User: The target is outer membrane protein assembly factor BamE from Psychrobacter arcticus: SVYKIDLPQGTPITQTQAQKLQVGMNQNQVLYILGSPAIRDTLEPNRWDYIYDYQAGTEARRKGIADVKNASQHLKVYFDNNGIVTGIQGLESLPK

The starting antibody Fv is: VH: QITLKESGPTLVKPTQTLTLTCTVSGFSLTDYAVHWIRQPPGKALEWLGVIVGFDYKRYNAAFMSRLTITKDNSKNQVVLTMNNMDPVDTATYYCARSSRRSNYLEYWGQGTLVTVSS VL: DIQMTQSPSSLSASVGDRVTITCKASQDIDNFLAWYQQKPGKAPKLLIYDADTRATGVPDRFSGSGYGTDFTFTISSLQPEDIATYFCQQYFELPLTFGQGTKLEIK

Folding the sequences together gives this model.
């Protein structure tokens, strides 16, 4: 699930924030560190996605702003069936 | 320097309880997960369970009824207890530390062979 | 549980050869796959994690690739010290599961 946004919304999660995550944390601990994810895909009940995709929308493309190819920021936090973190991917895509 | 070392008995009789201790150095048990894995002679590795943080534990369902993993953070020790041992449980037992954010196993102990026989 | 199927079970190659081992997961595991080397009588050693990232200190001749269900491990130029059993491991979910291993010998 990827949202396209003409302009960035809110402050994206940083690498420093994500580095506080670890295997074994529960969902409340993740919420405390990162806040709520913008979306929870019902087809992926054990994964939270923190997405900040800056995509040139209709207005940005009309004004000649190119797609932000390296601005796609996508942190995935995977949980087991009991809501405990089992893996984290995409930390490198986040701003420092 | 990060190290893990398994210690405990090398011979156990059928029906007895196995207790193995993993002593760790160079990292905190509050920050990293420690897993137990075994390898029967000439066979594939089998994951037994994991302990991490304050109270997170998970066990392989195949062993769950007779397996307990505990730890003492102040002693840098993780303890595996496996009840009702059987000759098929003969294996080299390893403890290993996973990475902070995923369950690939970065550091392994040397392993200890446990033989279960009459 | 996620089943990991490795191929071949054994292989024999000459020093300098390119060696390829494959690992197939029974379901999509993204890139949550590691490769290990285990020499006789020794503990496994991590070589590759996240499918394609070499662990610290691992020589350049070792590499990995793949995503989803199909993964490949390659030794670009086999050295005498590479005699070992190699196996993959998924860590997408618990229980962690391992391939049965590929025994590599030098002819």
């Amino acid at each position: 699930s990827v949202y396209k946004i003409d302009l960035p919304q809110g402050t994206p999660i940083t690498q420093t924030q994500a580095q506080k995550l670890q295997v074994g944390m529960n969902q409340n601990q993740v919420l405390y560190i990162l806040g709520s994810p913008a979306i929870r895909d019902t087809l992926e009940p054990n994964r939270w996605d923190y997405i900040y995709d800056y995509q040139a929308g209709t207005e940005a493309r009309r004004k000649g702003i190119a797609d932000v190819k390296n601005a796609s920021q996508h942190l995935k936090v995977y949980f087991d069936n009991n809501g405990i973190v089992t893996g984290i991917q995409g930390l490198e895509s986040l701003p420092k | 320097q990060i190290t893990l070392k398994e210690s405990g008995p090398t011979l156990v009789k059928p029906t007895q309880t196995l207790t193995l201790t993993c002593t760790v150095s160079g990292f905190s048990l509050t920050d990293y997960a420690v897993h137990w894995i075994r390898q029967p002679p000439g066979k594939a590795l089998e994951w037994l369970g994991v302990i991490v943080g304050f109270d997170y534990k998970r066990y392989n369902a195949a062993f769950m009824s007779r397996l307990t993993i505990t730890k003492d953070n102040s002693k840098n020790q993780v303890v595996l207890t496996m009840n009702n041992m059987d000759p098929v449980d003969t294996a080299t037992y390893y403890c290993a530390r996973s990475s902070r954010r995923s369950n690939y196993l970065e550091y392994w102990g040397q392993g200890t062979l446990v033989t279960v026989s009459s | 549980d996620i089943q990991m199927t490795q191929s071949p079970s054994s292989l024999s190659a000459s020093v300098g050869d390119r060696v390829t081992i494959t690992c197939k997961a029974s379901q999509d595991i993204d890139n949550f796959l590691a490769w290990y080397q285990q020499k006789p009588g020794k503990a496994p050693k991590l070589l590759i994690y996240d499918a394609d990232t070499r662990a610290t200190g691992v020589p350049d001749r070792f590499s990995g690739s793949g995503y989803g269900t199909d993964f490949t491990f390659t030794i670009s130029s086999l050295q005498p010290e590479d005699i070992a059993t190699y196996f993959c491991q998924q860590y997408f979910e618990l229980p962690l599961t391992f391939g049965q291993g590929t025994k590599l010998e030098i002819k």

Where do they meet?

Reply: Every structure and binding outcome here is computed, not measured. Numbering runs sequentially along each chain; antibody residues carry VH or VL, and the rest are BamE's.

In CDR-H3, VH Arg100 and VH Arg101 pair their backbones with Val23 and Ile88, respectively. In CDR-H2, VH Tyr56 and VH Arg58 engage Asp80. VL covers the strand residues Tyr78, Gly87 and Gln89.

User: How does VH p.Arg100Trp with VH p.Arg101Ile rank against the starting reference?

Reply: Far below it in predicted binding. In the reference, these arginines also contact Gln19, Gln22 and Leu91. The mutant cannot be placed reliably, so its contacts explain nothing, and neither substitution can be blamed alone.

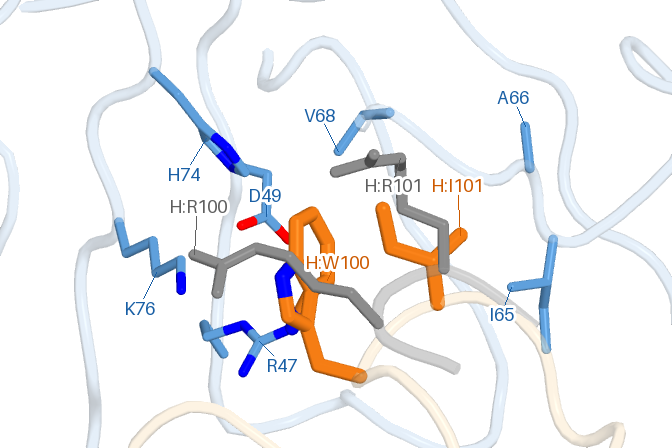
VH p.Arg100Trp and VH p.Arg101Ile, with the old binder overlaid on the new pose, old side chains gray, new ones orange, and target residues including Arg47, Asp49 and His74 blue. Dashes in these pictures mark polar contacts in a single prediction; only those that persist from model to model count as bonds in the text.

User: Should VH p.Arg101Glu with VL p.Asp50His go into affinity maturation?

Reply: Optional; predicted binding seems unaffected. VH Glu101 keeps the backbone pairing and packing with Ile88 but loses Gln19 and Leu91. VL position 50, in CDR-L2, only grazes Gln89 either way. VH Arg100 gains a hydrogen bond to Leu21, while VH Arg58 loses its Asp80 salt bridge. In this combination, positive charge at VH 101 appears dispensable. The reference stays.

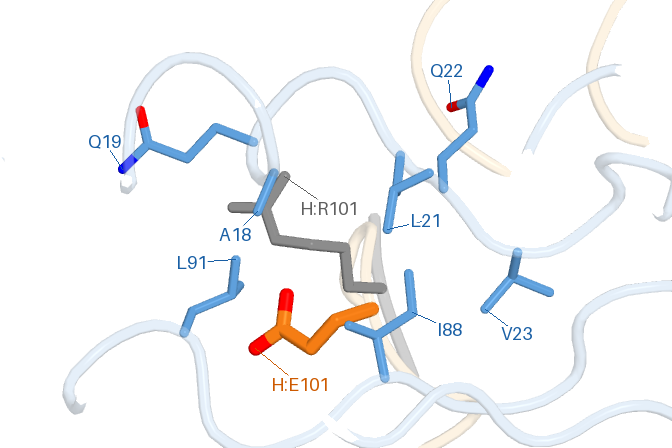
VH p.Arg101Glu beside Gln19, Ile88 and Leu91.

User: Is VL p.Asp30Trp an upgrade?

Reply: No, it is a large predicted downgrade. VL Asp30, in CDR-L1, hydrogen-bonds to Tyr78. Replacing that small acceptor with a bulky ring may be costly, but without a trustworthy mutant pose the cause is uncertain.

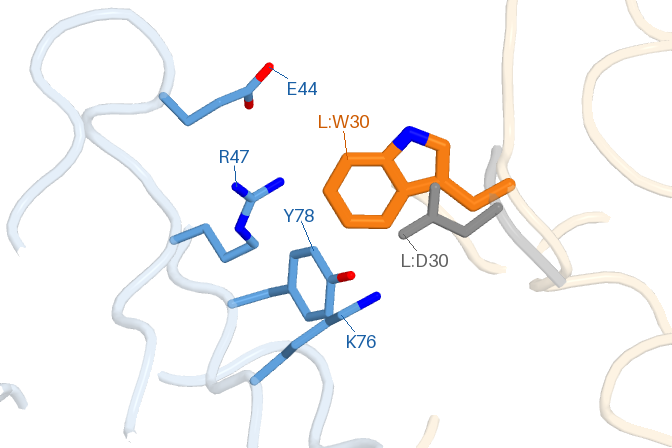
VL p.Asp30Trp near Glu44, Arg47, Lys76 and Tyr78.

User: Where does VH p.Val52Thr rank?

Reply: Above the reference in predicted binding, so it replaces it. The CDR-H2 valine only brushes Val23 and Gly24, whereas threonine rests against Gly24. Nearby VH Phe54 gains packing with Gln22, Met25 and Gln29, although VH Tyr56 leaves Gly24 and VH Arg100 loses its Gln22 hydrogen bond. A similarly sized but polar side chain may suit the exposed backbone of this target loop.

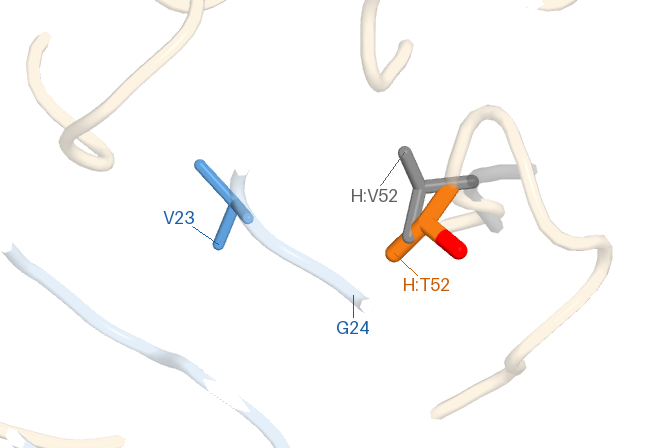
VH p.Val52Thr beside Val23 and Gly24.

User: Does VH p.Arg100Leu belong in the maturation round?

Reply: No; it seems to weaken predicted binding slightly. Like arginine, leucine lies against Gln22 and pairs with the Val23 backbone, which may limit the cost. Elsewhere, the VH Thr30 backbone loses its bond to Gln22, while VH Tyr56 adds packing with Asp80 and Asn82.

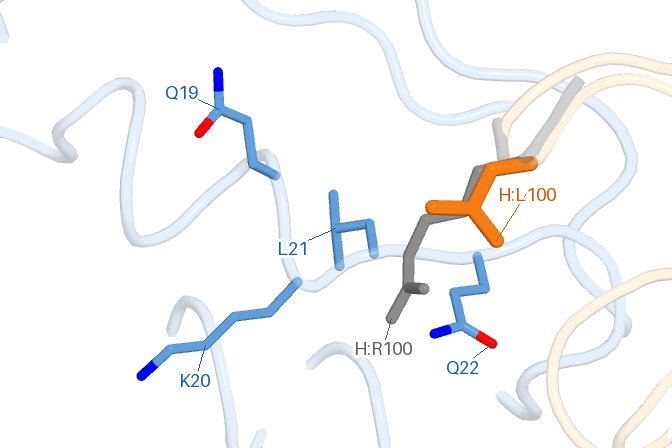
VH p.Arg100Leu near Gln19, Leu21 and Gln22.

User: Would VL p.Asp30Trp with VL p.Phe92Val improve on the reference?

Reply: No, the pair is a modelled downgrade. VL Trp30 touches Glu44 and Tyr78 but gives up aspartate's hydrogen bond. In CDR-L3, VL Val92 makes a backbone bond to Thr86 instead of packing against Tyr78. The VH Arg58 salt bridge also goes. Tyr78 may prefer its original polar and aromatic partners, though their contributions are not separated here.

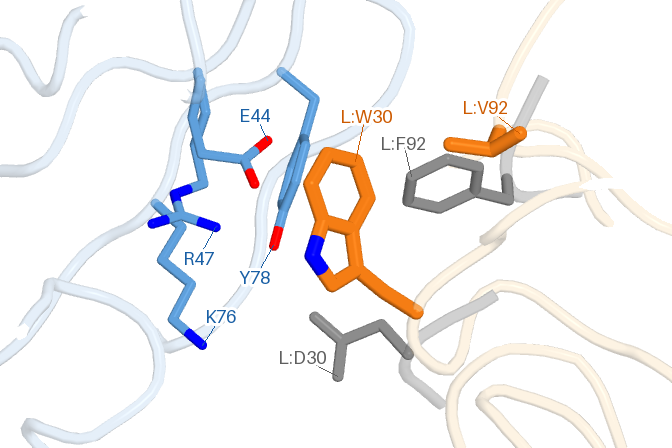
VL p.Asp30Trp and VL p.Phe92Val around Glu44, Lys76 and Tyr78.

User: How does VH p.Arg101Val with VH p.Ser102Phe compare?

Reply: It is predicted to fall below the reference. VH Val101 holds Ile88 but lacks arginine's reach to Gln19, Leu21 and Leu91. VH Phe102 covers Gly87, Ile88 and Gln89, where serine makes little contact. Despite some new contacts elsewhere, hydrogen bonds to Asp80, Tyr78 and Gln89 disappear. Either substitution could be responsible.

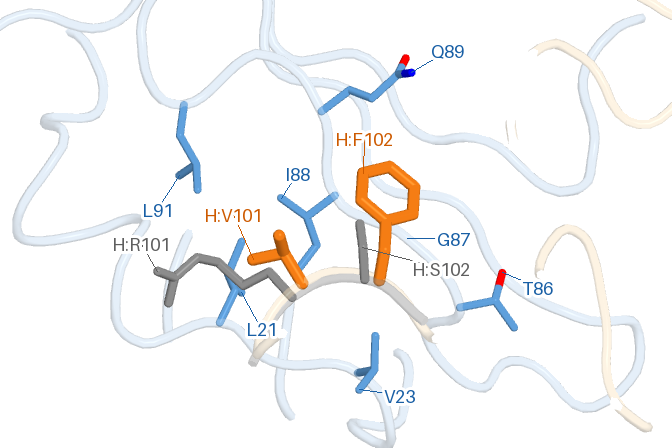
VH p.Arg101Val and VH p.Ser102Phe beside Gly87, Ile88, Gln89 and Leu91.

User: Should VH p.Ser102Asn go forward?

Reply: Yes; it seems to boost predicted binding, and this mutant becomes the reference. Where serine merely skims the strand, asparagine sits against Gly87 and hydrogen-bonds to the Ile88 backbone. Its longer amide side chain plausibly reaches a partner that serine cannot. The VH Asp31 backbone also gains a bond to Gln22.

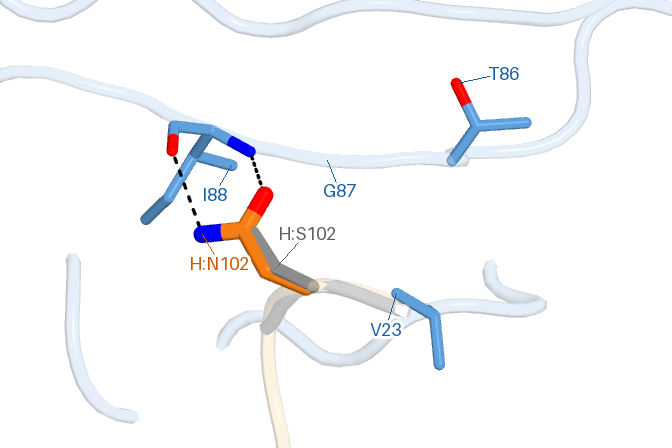
VH p.Ser102Asn beside Thr86, Gly87 and Ile88.

User: Is VL p.Phe32Ser a step up?

Reply: No, a sideways move in the prediction. This CDR-L1 position trades ring packing against Tyr78 and Ile88 for a hydrogen bond to Gln89, and VH Asn102 loses its Gly87 contact. The polar gain may offset the lost packing. The reference is unchanged.

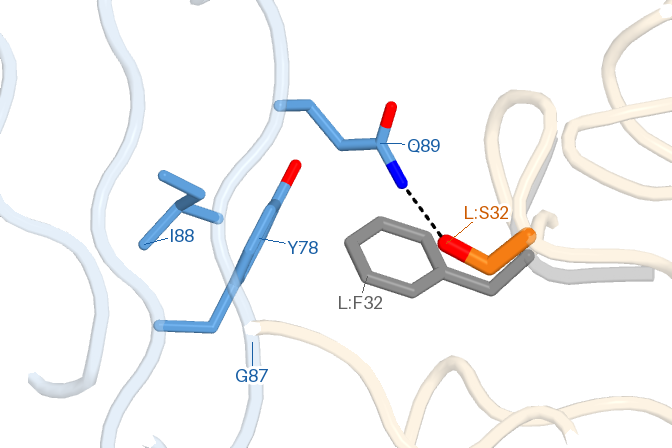
VL p.Phe32Ser near Tyr78, Ile88 and Gln89.

User: Where would VL p.Phe32Leu with VL p.Asp50Ser stand?

Reply: Level with the reference in computed binding, so neither is kept. VL Leu32 retains Tyr78 and touches Gln89 instead of Ile88. VL Ser50 hydrogen-bonds to Gln89, whereas the aspartate has no stable contact, and VL Asp30 gains a salt bridge with Arg47. With VH Asp31 losing its Gln22 bond, these additions bring no evident net benefit.

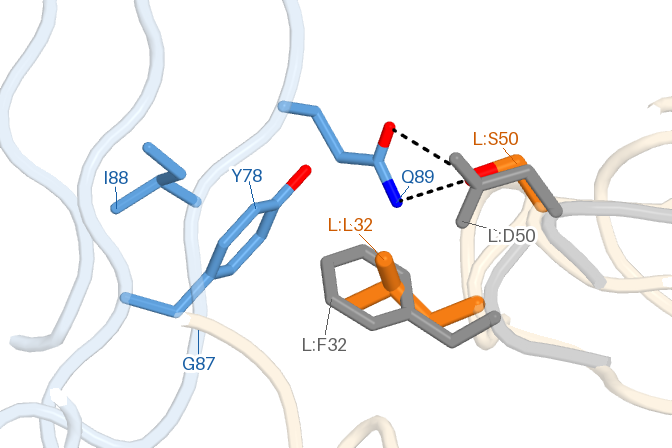
VL p.Phe32Leu and VL p.Asp50Ser near Tyr78, Ile88 and Gln89.

User: Is VH p.Thr52Tyr one to include in maturation?

Reply: No; it seems to undermine modelled binding slightly. Tyrosine contacts Val23 and Gly24, as threonine now does, but VH Phe54 loses Gly24 and Gln29, and VH Asp31 loses Gln22. The larger ring may keep its neighbours from settling onto the loop.

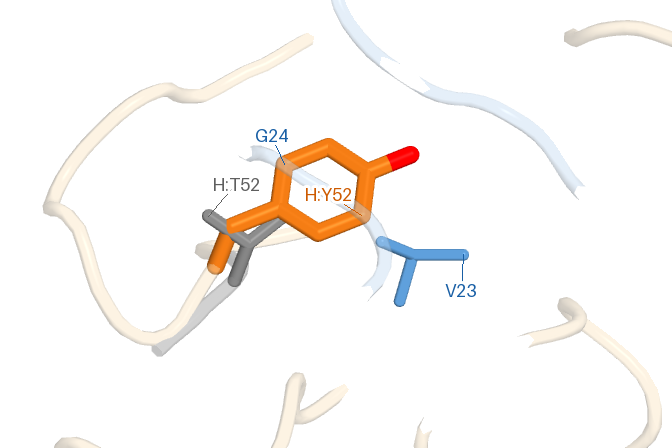
VH p.Thr52Tyr beside Val23 and Gly24.

User: Is VH p.Tyr56Trp an upgrade?

Reply: No, it is predicted to be a downgrade. Tyrosine hydrogen-bonds to Asp80 and Asn82 while leaning on Ile84. Tryptophan keeps Ile84 and adds Gly24 but makes neither bond, and VH Phe54 loses Gly24. That suggests the hydroxyl matters more here than extra ring surface.

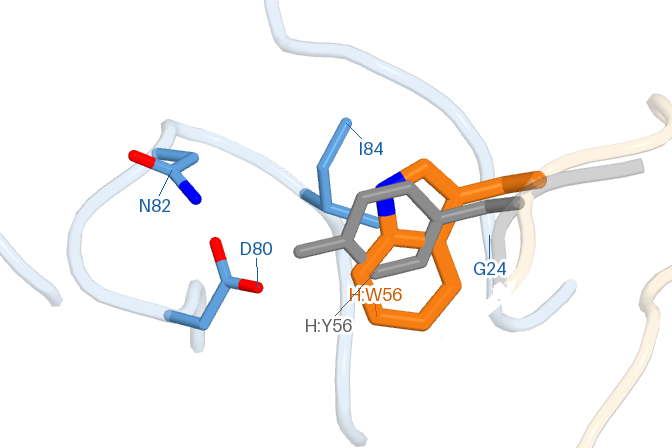
VH p.Tyr56Trp among Gly24, Asp80, Asn82 and Ile84.

User: How does VH p.Asn103Leu with VL p.Phe32Met rank?

Reply: Slightly above the reference in predicted binding, and both are carried forward. In CDR-H3, VH Leu103 exchanges a hydrogen bond to the Thr86 backbone for packing against Val23 and Thr86. VL Met32 keeps Tyr78 and shifts from Ile88 to Gln89. VH Tyr56 adds packing, and VH Arg58 gains a bond to Asn81. Better nonpolar fit may explain the gain, but neither substitution is tested alone.

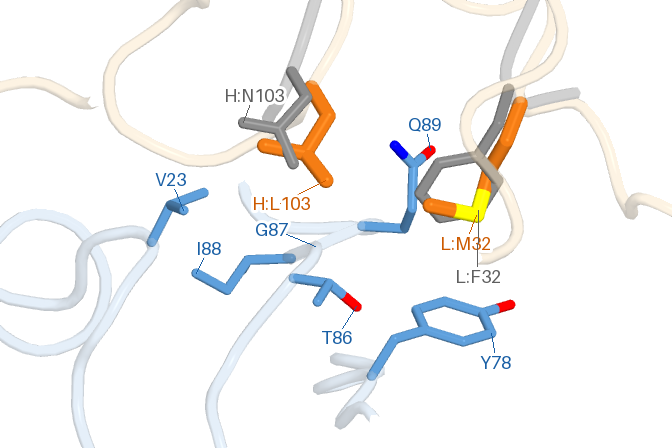
VH p.Asn103Leu and VL p.Phe32Met around Val23, Tyr78, Thr86 and Gln89.

User: Should VH p.Arg101Ile by itself enter the round?

Reply: No; it probably weakens predicted binding. Isoleucine preserves the Ile88 backbone pairing and packing with Ile88 and Leu91, but loses arginine's packing and hydrogen bonds at Gln19 and Leu21. VH Arg58 also lets go of Asp80 and Asn81. Since glutamate is tolerated in an earlier pair, lost reach may not be the whole explanation; branching near the backbone, shared with valine, could contribute.

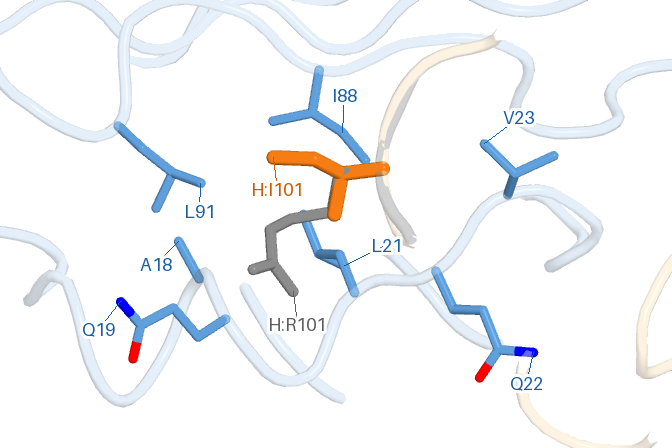
VH p.Arg101Ile beside Gln19, Leu21, Ile88 and Leu91.

User: Which design is best overall, and what does this target want?

Reply: The best carries VH p.Val52Thr, VH p.Ser102Asn, VH p.Asn103Leu and VL p.Phe32Met. It is predicted to bind far better than the start, with a confidently modelled interface.

Its sequence is: VH: QITLKESGPTLVKPTQTLTLTCTVSGFSLTDYAVHWIRQPPGKALEWLGVITGFDYKRYNAAFMSRLTITKDNSKNQVVLTMNNMDPVDTATYYCARSSRRNLYLEYWGQGTLVTVSS VL: DIQMTQSPSSLSASVGDRVTITCKASQDIDNMLAWYQQKPGKAPKLLIYDADTRATGVPDRFSGSGYGTDFTFTISSLQPEDIATYFCQQYFELPLTFGQGTKLEIK

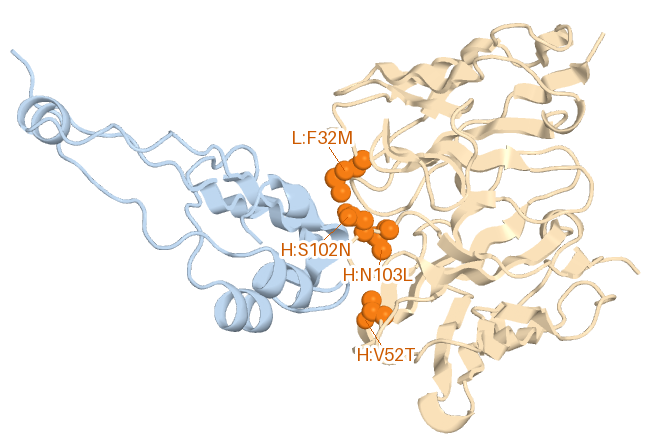
The final complex, with BamE pale blue, the antibody pale orange and the substituted side chains as orange spheres.

The predictions favor a CDR-H3 that bonds to BamE's backbone: VH Arg100 at Val23, VH Arg101 at Gln19, Leu21 and Ile88, and an amide at VH 102 for Ile88. Leucine at VH 103 with methionine at VL 32 adds a little, though VL 32 and VL 50 appear permissive.

In CDR-H2, they favor a small polar residue at VH 52 beside Gly24 and tyrosine at VH 56 for Asp80 and Asn82, with VH Phe54 covering the loop and VH Arg58 pairing with Asp80. Around Tyr78, they favor keeping VL Asp30 and VL Phe92.

They lean against tryptophan at VL 30 or VH 56, mildly against tyrosine at VH 52 or leucine at VH 100, and probably against short, branched hydrophobic side chains at VH 101.